The target was a DUF3850 domain-containing protein from Listeria.

Target sequence: MCVIRAIHELKTEQAYFSEVWDGKKRFEIRKDDRNFAVDDTLVLREIQHHHYTGNCVLAKITYMTDFMQREGYKVLGIEIIANYSGLHEEYMELVKAIHGGGWRRSVQKEERRTTGNKRQQRRLFPRD

Starting nanobody, numbered sequentially along the chain: QVQLVESGGGLVQPGGSLRLSCAASGFTISNSIVAWFRQAPGKEREGVSWLISPDGFATYVDSVKDRFTISRHNANNTVYLQMNMLKPEDTAIYYCAAIDLEEAEEDNFSYQYWGQGTQVTVSS

All structures and binding effects described here were predicted by computation; none was measured in an experiment.

The first round introduced I33F in the nanobody's CDR1, and predicted binding was reduced. Ile33 had rested against target Phe27, whereas the mutant could not be placed reliably on the target. The larger, rigid ring may have fitted poorly in the space that isoleucine filled. The starting design remained the template for further mutation.

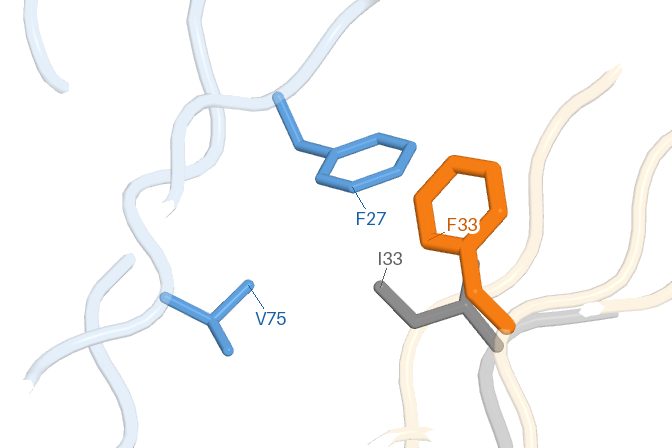
I33F, with the old side chain in gray, the new one in orange, and target Phe27 and Val75 in blue. Throughout, dashed lines are the polar contacts of just the one model drawn; the text goes by what most predictions agree on, which may be fewer bonds.

I52W, in CDR2, was predicted to impair binding. Ile52 had only grazed target Arg26, Phe27, Tyr63 and Gly77, which suggested some unfilled room. No dependable complex emerged with tryptophan, however, perhaps because its double ring needed more space than was available.

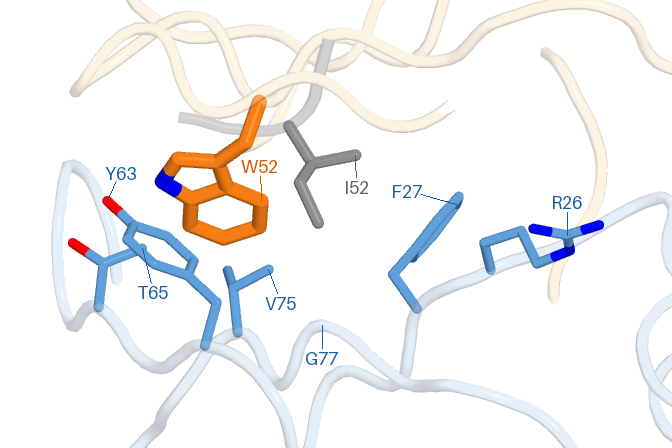
I52W superimposed on the template's pose, among target Arg26, Phe27, Tyr63 and Gly77.

The third round combined W50L and T59G in CDR2 with S110A in CDR3, and reduced predicted binding. Trp50 had hydrogen-bonded to the backbone of target Lys24 and, like Thr59, lain against target Arg26, while Ser110 had brushed target Tyr16 and Glu19. All three side chains became smaller and the mutant's placement was uncertain, so no single loss could be blamed.

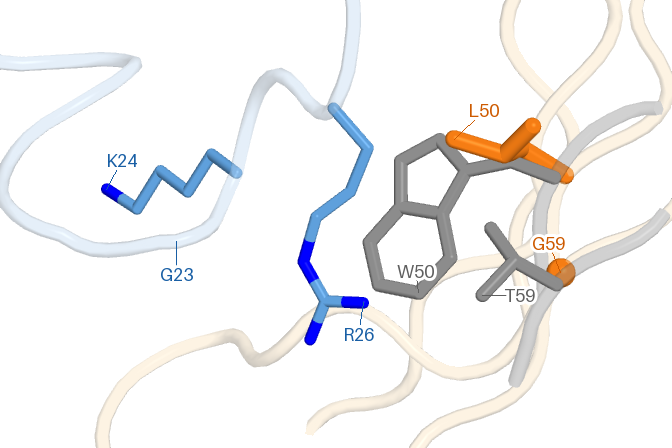
W50L and T59G overlaid on the template's pose, with target Gly23, Lys24 and Arg26.

With P54I and F57G in CDR2 and S110H in CDR3, predicted binding was also reduced. In the template, Pro54 met target Phe67 and Phe57 met target Tyr63. Removing these ring-to-ring contacts was a plausible cost, but no reliable structure was obtained, and the effect of the histidine could not be separated.

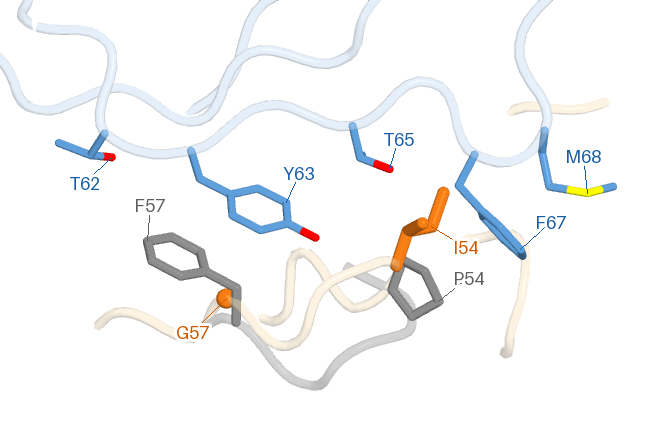
P54I and F57G on the template's pose, near target Thr62, Tyr63, Thr65 and Phe67.

The CDR3 mutation Y111T was predicted to impair binding. Tyr111 had both hydrogen-bonded to the backbone of target Lys24 and leaned on target Phe27. Threonine retains a hydroxyl but was probably too short for either task, and the mutant found no well-defined position.

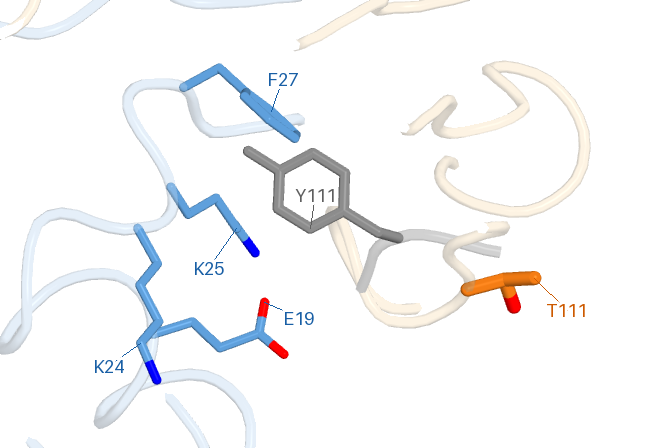
Y111T superimposed on the template's pose, with target Glu19, Lys24, Lys25 and Phe27.

E106P, also in CDR3, was predicted to improve binding. Glu106 had contacted target Arg30 and Tyr73, hydrogen-bonding to the latter. Proline gave up that bond and settled against target Ile29, Arg70 and Tyr73, while the neighbouring binder residue Glu105 gained a salt bridge to target Arg70. The compact ring may have suited this partly nonpolar patch and steadied the loop. This mutant became the template.

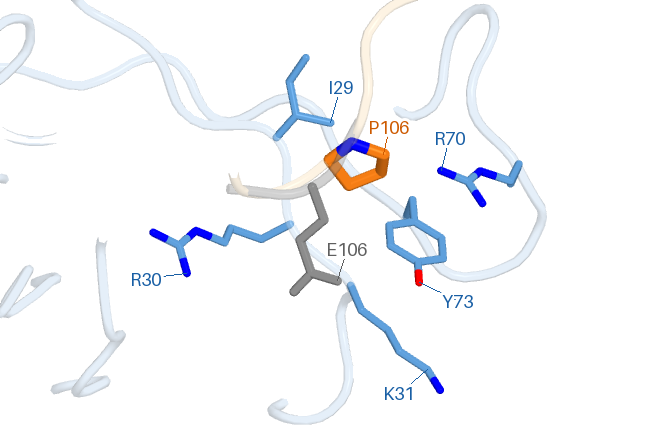
E106P beside target Ile29, Arg30, Arg70 and Tyr73.

In the seventh round, S110T in CDR3 improved predicted binding. Ser110 by then formed a hydrogen bond to target Glu19, and threonine kept it, so the contacts did not explain the gain. Its extra methyl group may have helped to orient the hydroxyl. S110T was carried forward with E106P.

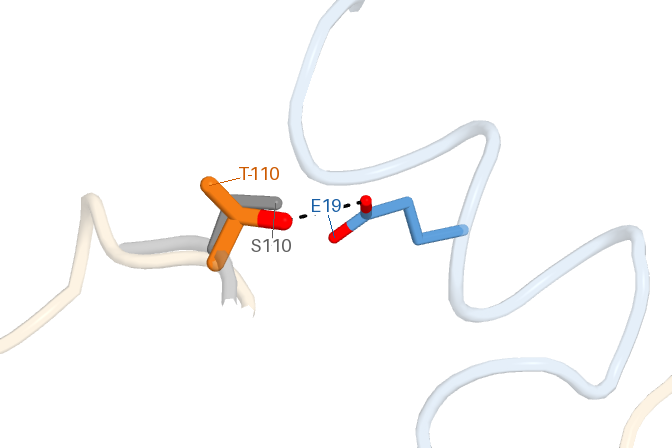
S110T beside target Glu19.

Combining I33E in CDR1 with I52T and F57E in CDR2 greatly reduced predicted binding. Ile33 had touched target Phe27, Ile52 target Tyr63, and Phe57 target Thr62 and Tyr63. The mutant lacked a credible binding orientation, probably because charged and polar groups were poor partners for this aromatic surface, although their separate effects were unknown.

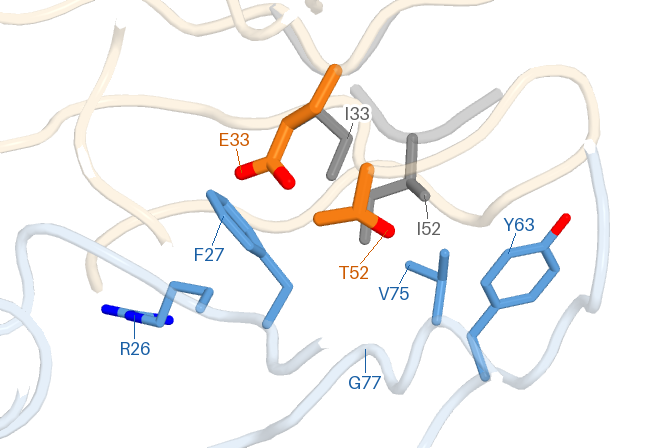
I52T and I33E overlaid on the template's pose, with target Phe27, Tyr63 and Val75.

Y111Q was predicted to impair binding severely. The template's Tyr111 lay against target Lys25 and Phe27 while bonding to the target's Lys24 backbone. Glutamine can form hydrogen bonds but has no aromatic face, which may explain why the complex could not be modelled with confidence.

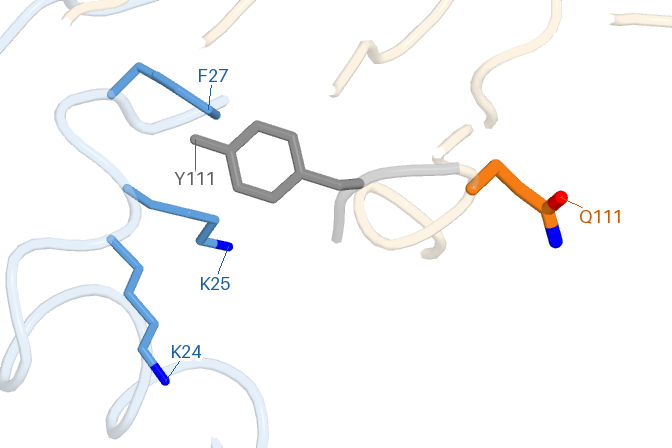
Y111Q on the template's pose, near target Lys24, Lys25 and Phe27.

The tenth round brought together V34M in CDR1, I52F in CDR2 and I99A in CDR3, and predicted binding was greatly improved. Where Ile52 had engaged only target Tyr63, Phe52 reached target Phe27, Tyr63 and Gly77. Ala99 preserved its predecessor's contact with target Phe27, and binder position 34 made no lasting contact before or after. Elsewhere, Thr110 gained contact with target Tyr16, while Phe109 lost target Glu28 and Tyr111 lost target Lys25.

A single ring at position 52 plausibly filled a space too small for tryptophan, although the three mutations were not tested separately. All three entered the template.

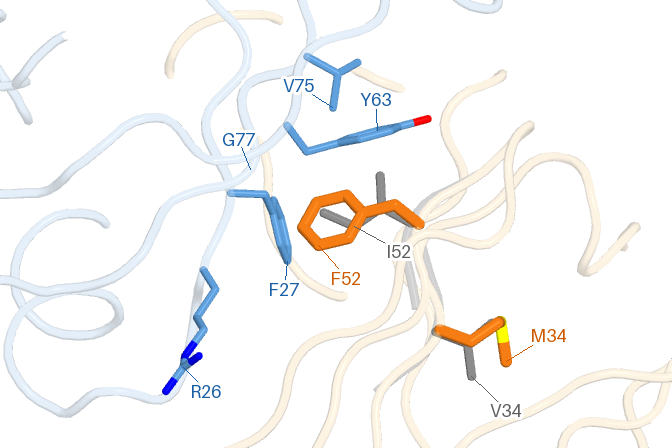
I52F and V34M, with target Arg26, Phe27, Tyr63, Val75 and Gly77.

On this template, Y111K sharply reduced predicted binding. Tyr111 had retained its bond to the target's Lys24 backbone and its contact with target Phe27; the mutant had no trustworthy placement. Besides removing the ring, lysine may have brought an unfavourable positive charge close to target Lys24 and Lys25.

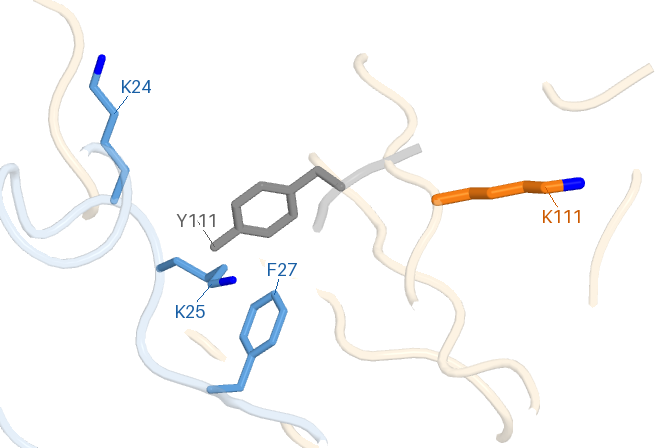
Y111K superimposed on the template's pose, with target Lys24, Lys25 and Phe27.

The opposite charge, Y111E, was likewise predicted to impair binding greatly. The bound arrangement was again unresolved, despite the nearby target lysines. Glutamate can neither donate tyrosine's hydrogen bond nor offer a ring to target Phe27, and charge complementarity apparently did not compensate.

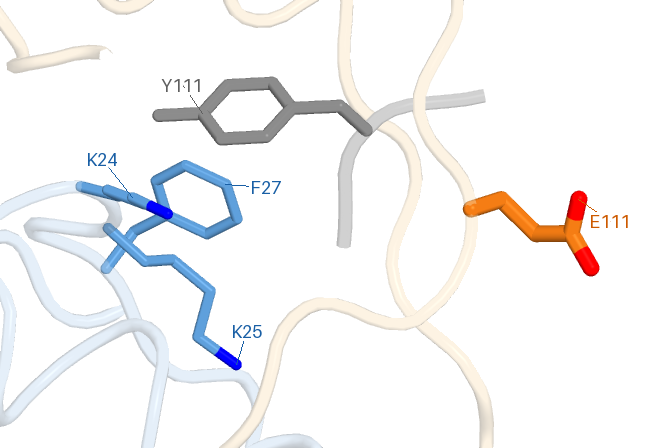
Y111E overlaid on the template's pose, with target Lys24, Lys25 and Phe27.

Predicted binding was reduced by T110G. Thr110 had nestled against target Tyr16 and Glu19 and hydrogen-bonded to the glutamate, whereas glycine merely skimmed target Phe27. The backbone bond from binder Leu101 to target Gln69 also disappeared, suggesting that glycine loosened CDR3 beyond the mutated site.

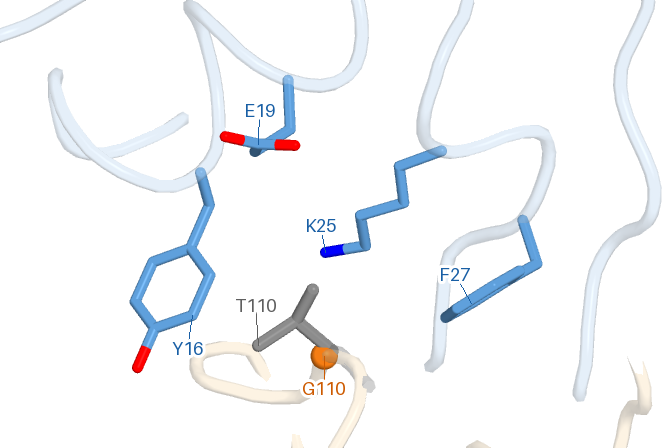
T110G among target Tyr16, Glu19, Lys25 and Phe27.

T110V was predicted to impair binding strongly. Valine, which resembles threonine with a methyl in place of the hydroxyl, kept contact with target Tyr16 but lost target Glu19. CDR2 contacts also changed: Phe52 exchanged target Gly77 for Thr65 and Val75, Phe57 reached target Phe27, and Ser53 lost its hold on target Tyr63 and Phe67. Together with the glycine result, this suggested that position 110 needed its hydroxyl, and that shape alone was insufficient.

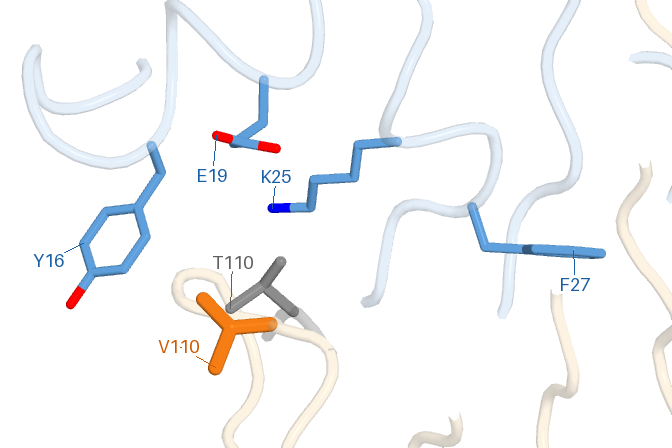
T110V among target Tyr16, Glu19, Lys25 and Phe27.

The fifteenth round paired the reversion F52I with F109S and Y111F in CDR3, and predicted binding was greatly reduced. Ile52 held only target Tyr63, giving up Phe27 and Gly77. Phe111 stayed against target Phe27 but could not bond to the target's Lys24 backbone. Ser109 kept the backbone bond to target Lys25 and the contacts with target Phe27 and Ile29, and added another bond to Lys25; Trp50 also gained contact with target Lys24. These gains seemingly did not offset the lost aromatic surface and tyrosine hydroxyl, though no one mutation could be held responsible.

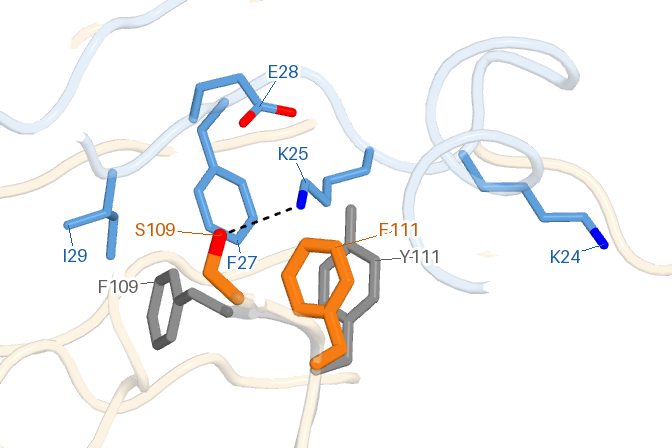
F109S and Y111F, with target Lys24, Lys25, Phe27 and Ile29.

L101F, in CDR3, caused a large reduction in predicted binding. Leu101 had bonded through its backbone to target Gln69 and set its side chain against target Val75. The mutant could not be positioned with any certainty, possibly because the ring crowded this site and displaced the loop.

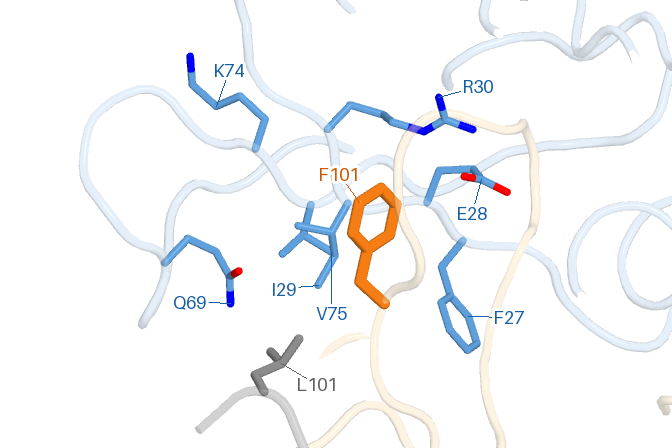
L101F on the template's pose, near target Phe27, Ile29, Gln69 and Val75.

I33L, in CDR1, was predicted to impair binding greatly. Leucine still touched target Phe27, and Phe52 gained target Val75, but Ser53 lost its backbone bond to target Tyr63 and its contact with target Phe67, and Pro54 parted from target Thr65. Because the two residues are isomers, the result suggested that isoleucine's branching helped to seat the adjacent CDR2.

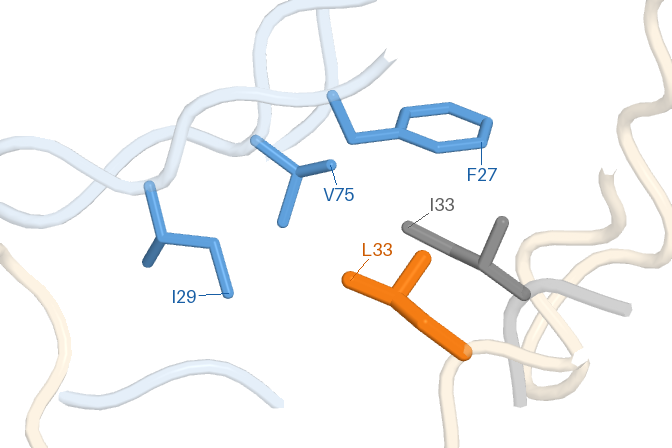
I33L beside target Phe27, Ile29 and Val75.

With L101I, D107N and Y111F together in CDR3, predicted binding was severely reduced. Ile101 met target Met68 instead of Gln69 and Val75. Asn107 kept the backbone pairing with target Ile29 and reached target Tyr16 and Lys25, but being neutral it lost aspartate's salt bridge to target Arg30. Phe111 made no persistent contact. The nanobody shifted, gaining some CDR2 contacts while its Asn31, Ile33 and Phe37 left target Met68, Phe27 and Lys24, respectively. The loss of several polar anchors may have allowed this movement, but their individual roles were unresolved.

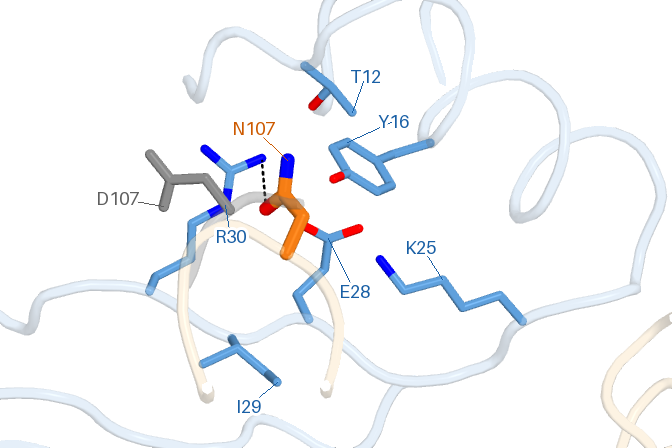
D107N among target Tyr16, Lys25, Ile29 and Arg30.

The best design overall was the template from the tenth round, carrying V34M, I52F, I99A, E106P and S110T. Its predicted binding was greatly improved over the starting nanobody, and its interface was modelled with confidence.

Final sequence: QVQLVESGGGLVQPGGSLRLSCAASGFTISNSIMAWFRQAPGKEREGVSWLFSPDGFATYVDSVKDRFTISRHNANNTVYLQMNMLKPEDTAIYYCAAADLEEAEPDNFTYQYWGQGTQVTVSS

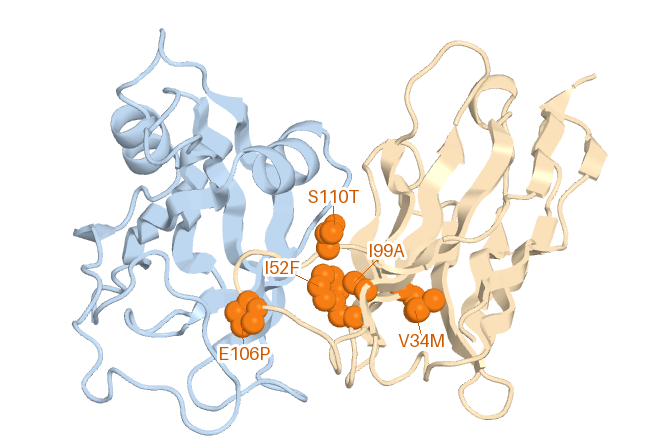
The whole final complex, with the target in pale blue, the binder in pale orange, and side chains that differ from the start as orange spheres.

The predictions favoured a binder that covered target Phe27 and Tyr63 with closely fitted hydrophobic side chains: isoleucine at position 33 and phenylalanine at 52, the latter in the company of Met34 and Ala99. Binder Trp50, Pro54, Phe57 and Phe109 extended this surface, although they were changed only in combinations. In CDR3, the preferred residues were leucine at 101 against target Val75, proline at 106 against target Ile29, Arg70 and Tyr73, threonine at 110 with its hydroxyl bonded to target Glu19, and tyrosine at 111 spanning target Phe27 and the Lys24 backbone. Binder Asp107 supplied a salt bridge to target Arg30, whose value was never isolated.

The predictions disfavoured oversized rings (phenylalanine at 33 or 101, tryptophan at 52), the combined introduction of charged and polar groups over the aromatic patch, and every non-aromatic replacement tried for Tyr111. Even I33L and T110V carried large predicted costs, so branching and hydroxyl groups appeared worth preserving as carefully as side-chain size.